User: The target is an N-acetyltransferase domain-containing protein.

Target sequence: MIIIKFKETDTEEIVSLFYETVHSVNLKDYSQEHLDIWAPKDEKEFKTKSWKKSLGQNITLVAKVNDKVVGFIDLTLNGHLDRLYVHKDYQGQGIASALVNSLESEAKKIKILEIDTEASITAKPFFERRGYKTVCLQTVERKGVKLTNYQMVKKIVL

Starting minibinder: QPLTPAEEQELEPARFQLAQIARKFFAALLDAITDGELAAKVRALEKEVFTAIALAENPRQYRRAEALFRRYQREYQHIIDQN

Predicted structure:
Amino acid sequence: MIIIKFKETDTEEIVSLFYETVHSVNLKDYSQEHLDIWAPKDEKEFKTKSWKKSLGQNITLVAKVNDKVVGFIDLTLNGHLDRLYVHKDYQGQGIASALVNSLESEAKKIKILEIDTEASITAKPFFERRGYKTVCLQTVERKGVKLTNYQMVKKIVL
Amino acid sequence: QPLTPAEEQELEPARFQLAQIARKFFAALLDAITDGELAAKVRALEKEVFTAIALAENPRQYRRAEALFRRYQREYQHIIDQN
Repeated sequence: MIIIKFKETDTEEIVSLFYETVHSVNLKDYSQEHLDIWAPKDEKEFKTKSWKKSLGQNITLVAKVNDKVVGFIDLTLNGHLDRLYVHKDYQGQGIASALVNSLESEAKKIKILEIDTEASITAKPFFERRGYKTVCLQTVERKGVKLTNYQMVKKIVL
Repeated sequence: QPLTPAEEQELEPARFQLAQIARKFFAALLDAITDGELAAKVRALEKEVFTAIALAENPRQYRRAEALFRRYQREYQHIIDQN
């Protein structure tokens, strides 16, 4: 496994990874109705265009095994960890930890003092083990479905 | 000035909310700017604001970070409003 900077040509593989992981891995913690709001299957082309732009503007790192994208993470220049996903078939191999460690190293280089994120129920224990602390629980209702996430923060020591 | 217990419990959510509000503002502002020199200036102001938020360890420091953001918001809001 290697971790490298995002290239625009990675976008389609990243979006496919996101959809496959949400609709498989996150099914453990979320109903199918929640997942359909989180990753609407009929919006994939629109999401690919918008994510190409946002991933290109952010600090985005990609984990690859044999030239296959197996995970990605991104950070806005103002310290918001926006996305973290690991391929459904590569779970439990330390890829998420490696991505977070590399992202935090990049944050130090540009003197970001603090990272905040909105973690899924699935990801909350992972972030807690990495020293992120829960600030608030947030529940949003969309189309009659309640979406829960955890607002979390970690101070970055330079 | 020492913190009350309630102020300590509320500081972190307040800092998080200010960061969210500031993030939305600077994203909209940078989307509206086409001049590279102005964009670079705004990114420096953004970094100043987020540094102030990150370093705020008490309500006085939080209020200073908030005041700094609100000053820049008032100064640059017209650029967003033109779009």

Model: Every structure here, and every gain, loss or lack of change in binding, is computed rather than measured.

User: The first round puts P13L+F16Q into the binder. Pro13 rests on target Val135, and Phe16 on target Asp116, Glu118, Gln151 and Val153. What happens?

Model: Predicted binding is greatly reduced, so the starting design remains the template for further substitutions. No reliable bound arrangement emerges. Polar glutamine may be a poor substitute for the broad phenyl ring, though either substitution could be responsible.

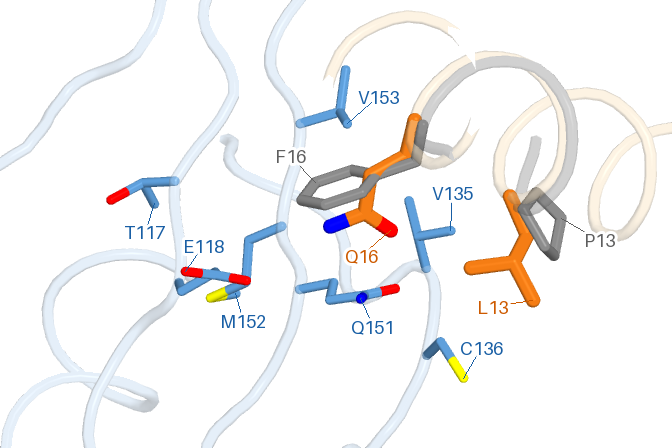
P13L+F16Q overlaid on the template's pose near target Glu118, Val135 and Gln151, with old side chains gray, new ones orange and target residues blue. The close-ups each come from a single predicted structure, whose polar contacts are dashed; the discussion ignores those that don't recur across predictions.

User: What about P13A+K47A? Pro13 touches target Val135, and Lys47 hydrogen-bonds to the target backbone at Ile110 and Lys111.

Model: This variant is predicted to bind worse. Ala13 only grazes Val135 and Ala47 has no lasting contact, probably because methyl groups offer little reach and no hydrogen bonding.

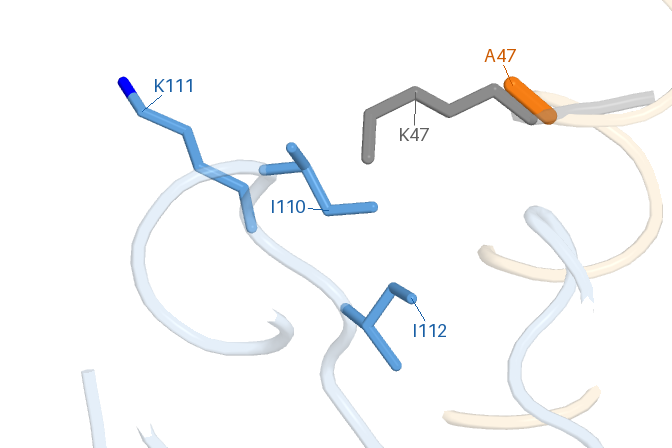
K47A beside target Ile110 and Lys111.

User: And T51D+Q82N? Thr51 just brushes target Leu113, while Gln82, on the binder's third helix, has no steady target partner.

Model: Predicted binding improves, and this becomes the template. Asp51 settles against Leu113, while Asn82 stays unengaged. The closer packing plausibly explains the gain, despite binder Lys47 losing its bond to target Ile110, but neither substitution is tested alone.

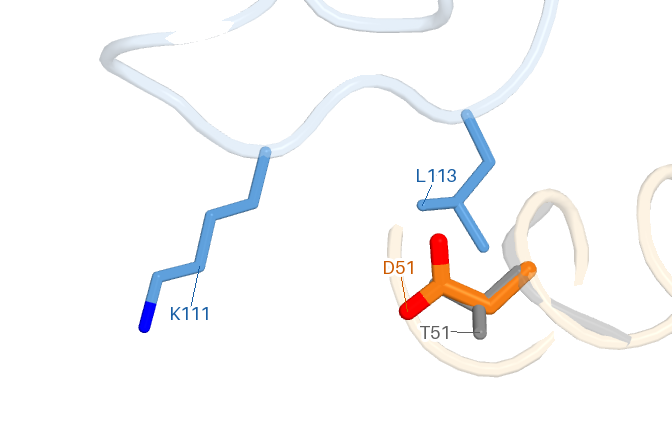
T51D beside target Lys111 and Leu113.

User: What does R23Q do? Arg23, on the first helix, forms a salt bridge with target Asp116, lies against target Asn78 and His80, and hydrogen-bonds to that asparagine.

Model: The modelled interaction gets much weaker, and the binder cannot be placed with confidence. Glutamine is shorter and neutral, which suggests this site needs arginine's reach, charge or both.

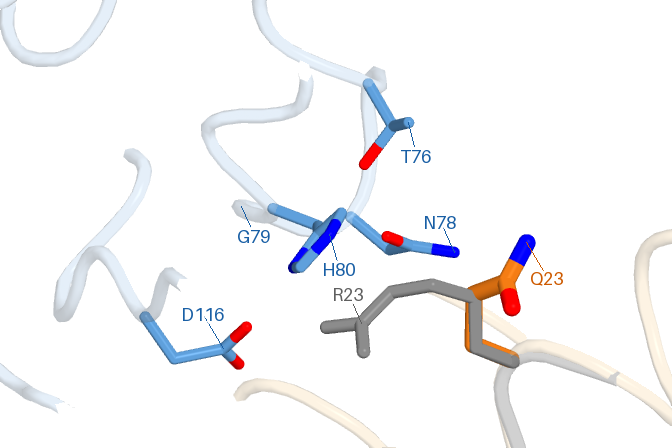
R23Q overlaid on the template's pose near target Asn78, His80 and Asp116.

User: How about F16W+E75Q? Phe16 now covers target Asp116, Val135, Gln151 and Val153; Glu75 makes no stable target contact.

Model: The pair is expected to reduce affinity. Trp16 touches only target Glu118 and Gln151, Gln75 finds no partner, and binder Gln20 loses its hydrogen bond to Glu118. The larger ring may fit these strands poorly.

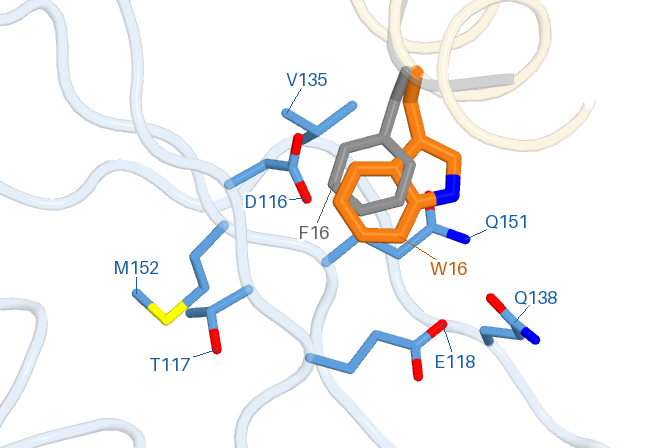
F16W near target Asp116, Glu118 and Gln151.

User: And E12Y? Glu12 sits against target Val135, close to the similarly charged target Glu114.

Model: This is expected to enhance affinity, and it is carried forward. Tyr12 contacts both target Val135 and Val153. The likely benefits are relief from charge repulsion and fuller coverage of a hydrophobic patch.

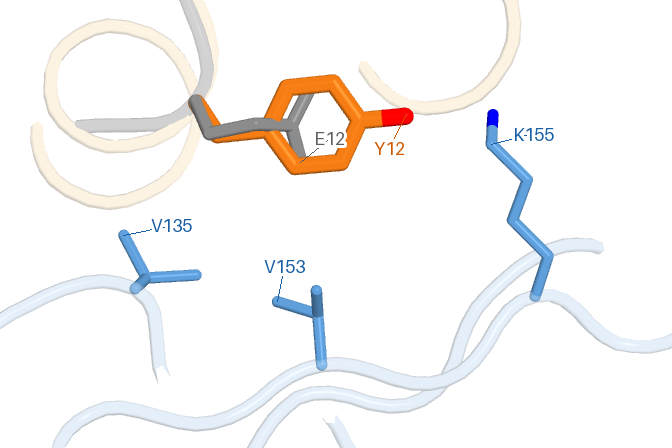
E12Y beside target Val135 and Val153.

User: What about F16K+R23S? Phe16 spans target Asp116, Glu118, Val135, Gln151 and Val153, while Arg23 engages target Asn78, His80 and Asp116.

Model: Predicted binding falls sharply, leaving no dependable pose. Losing Arg23 could suffice, as R23Q suggests, so the effect of Lys16 itself is unclear.

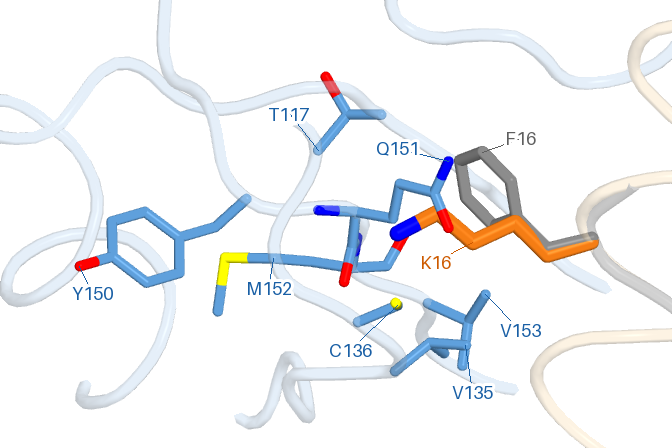
F16K overlaid on the template's pose near target Val135, Gln151 and Val153.

User: How does F16Y+E46A fare? Phe16 has those same contacts, and Glu46, on the second helix, touches and hydrogen-bonds to target Asn78.

Model: It is predicted to bind much worse. Tyr16 lies against target Asp116, Val135 and Gln151 and hydrogen-bonds to target Glu118 and the Thr117 backbone, while Ala46 loses contact. The new bonds may not repay the cost of burying a hydroxyl or releasing Asn78.

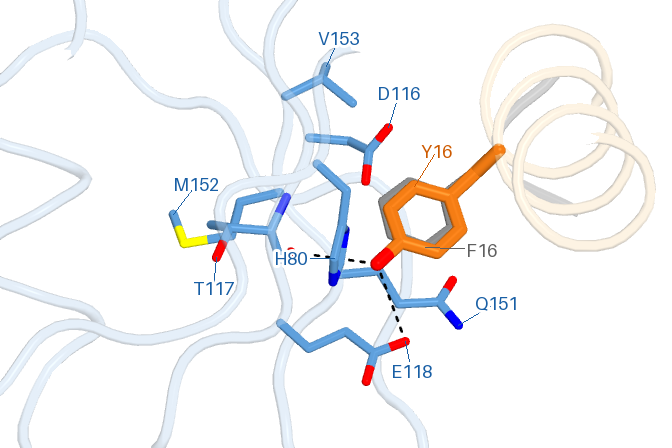
F16Y near target Asp116, Thr117 and Glu118.

User: And R15K+L55F? Arg15 forms a salt bridge with target Glu114 near the positive target Lys155, and Leu55 rests on target Leu113.

Model: Expected affinity is greatly reduced. Both new residues keep those partners, but binder Tyr12, Asp51 and Ala54 lose their contacts with target Val153, Leu113 and Lys155, respectively. A bulkier ring or shorter cation might shift how the helices sit.

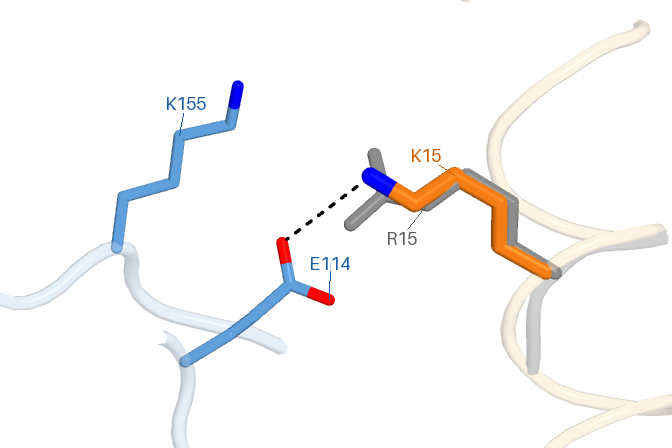
R15K beside target Glu114 and Lys155.

User: What about R15H+L55K, replacing the same partners of target Glu114 and Leu113?

Model: The modelled interaction becomes far weaker, with no trustworthy placement. Mostly neutral histidine probably gives up the salt bridge, and lysine would bring charge to a hydrophobic contact.

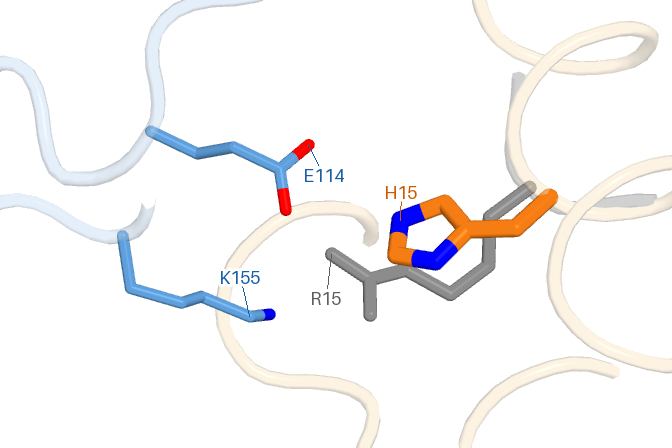
R15H beside target Glu114 and Lys155.

User: How about P13K+A19K? Pro13 contacts target Val135, and Ala19 scarcely reaches target Asp116.

Model: This design is predicted to bind better and becomes the template. Lys13 lies against target Cys136, and Lys19 forms salt bridges with target Glu114 and Asp116. Binder Arg23 adds a hydrogen bond to the backbone of target Asn78, and binder Ala54 meets Glu114. Placing a positive charge by the acidic pair is the likeliest benefit, although Lys13 may contribute.

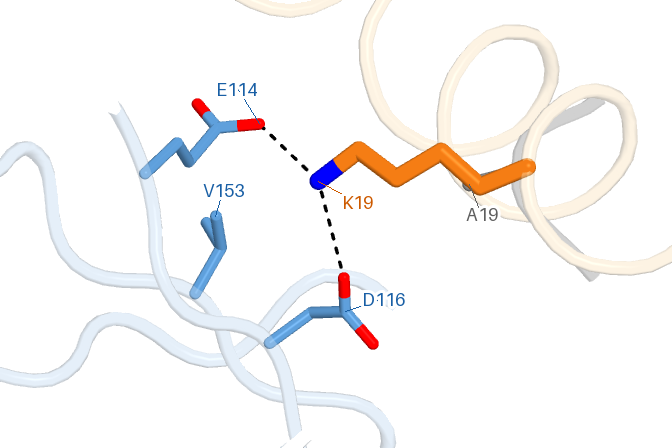
A19K beside target Glu114 and Asp116.

User: And Y12L+L55T? Tyr12 covers target Val135 and Val153; Leu55 touches target Leu113.

Model: Predicted binding is essentially unchanged, so the template stays. Leu12 keeps Val135, Thr55 only skims Leu113, and binder Lys13 leaves target Cys136. New contacts from binder Gln9 and Phe16 to Val135 may offset the losses.

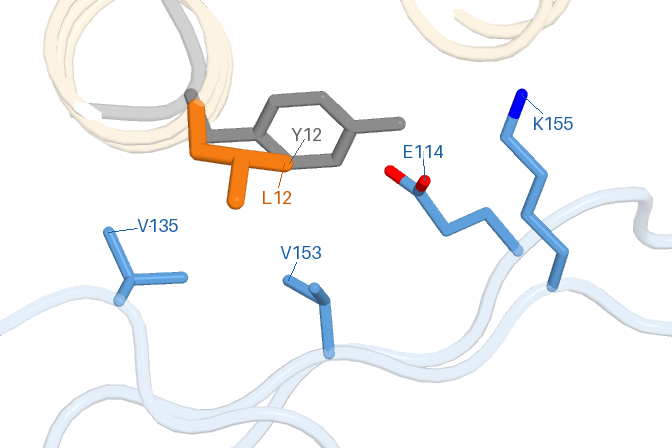
Y12L near target Val135 and Val153.

User: What does F16H+E46G do? Phe16 now rests on target Asp116, Glu118 and Gln151, and Glu46 hydrogen-bonds to target Asn78.

Model: The modelled interaction gets weaker. His16 retains only Gln151, adding a hydrogen bond to it, and Gly46 makes no steady contact. Reduced packing, the missing Asn78 bond or glycine's tendency to loosen helices could each matter.

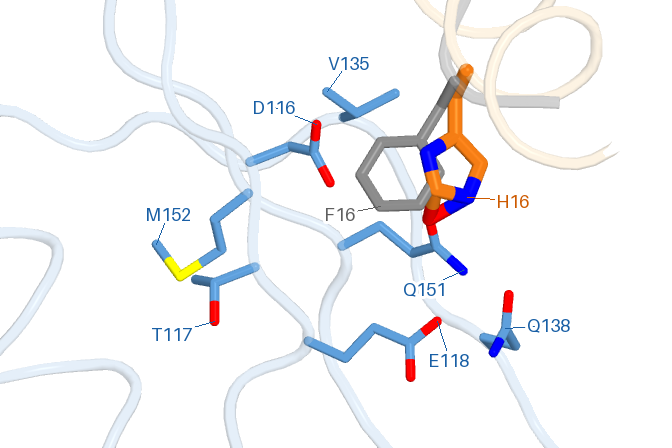
F16H near target Asp116, Glu118 and Gln151.

User: How about K19N+E46S? Lys19 pairs with target Glu114 and Asp116, and Glu46 with target Asn78.

Model: Together they are expected to reduce affinity substantially. Asn19 hardly touches Asp116, and Ser46 has no lasting partner. Losing the salt bridges probably hurts, but that cost cannot be separated from losing Glu46.

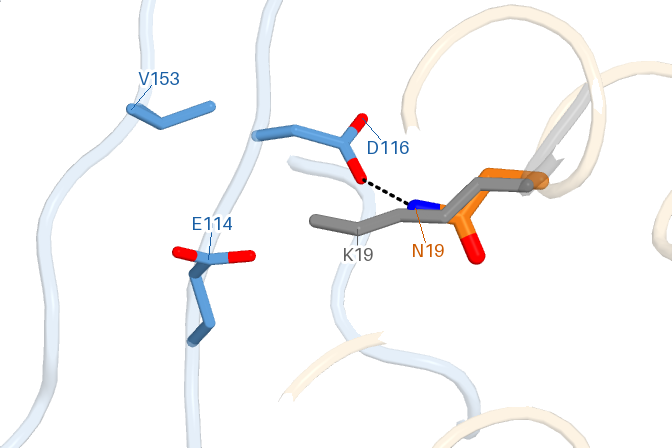
K19N beside target Glu114 and Asp116.

User: And F16L alone, replacing the ring against target Asp116, Glu118 and Gln151?

Model: Predicted binding stays about level, and the template keeps Phe16. Leu16 contacts target Asp116, Val135, Gln151 and Val153. Binder Gln9 gains a hydrogen bond to the Val135 backbone as binder Gln20 loses its bond to Glu118. Hydrophobic packing of suitable size seems to matter more than aromaticity.

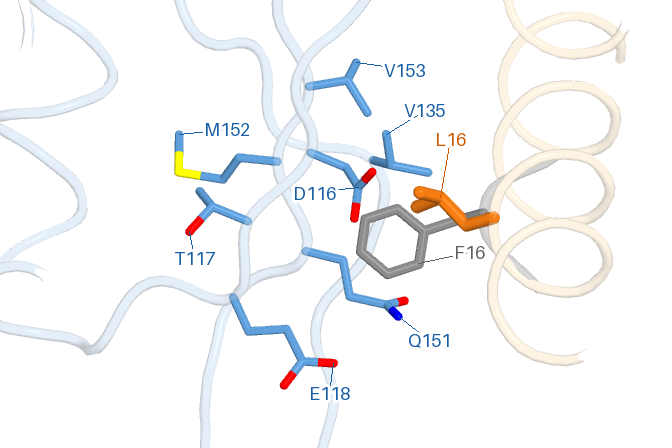
F16L near target Asp116, Val135, Gln151 and Val153.

User: Which design comes out best overall?

Model: The one carrying E12Y+P13K+A19K+T51D+Q82N, which has a confidently modelled interface and is predicted to bind far better than the start.

Final sequence: QPLTPAEEQELYKARFQLKQIARKFFAALLDAITDGELAAKVRALEKEVFDAIALAENPRQYRRAEALFRRYQREYQHIIDNN

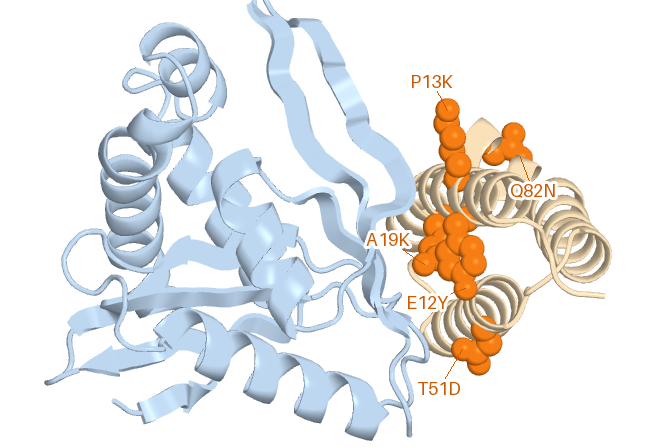
The final complex, with the target pale blue, the binder pale orange and side chains that differ from the start as orange spheres.

User: What does this target want from a binder?

Model: The predictions favor long, positive side chains on the binder's first helix, with Arg15, Lys19 and Arg23 facing target Glu114 and Asp116. The evidence is clearest for Arg23. They also favor tyrosine, or perhaps leucine, at position 12 against target Val135, and phenylalanine or leucine at 16 across the target's strands. Lysine is accommodated at 13, beside target Cys136.

On the second helix, they favor keeping Glu46 bonded to target Asn78, Lys47 reaching the backbone of target Lys111, and Asp51 and Leu55 against target Leu113, though this rests on paired substitutions.

They argue against an acidic residue at binder position 12 and against shortening or neutralizing the side chains at 15, 19 and 23. Designs with a polar or larger residue at 16, or a small one at 46, are also predicted to bind worse, although each carries a second substitution.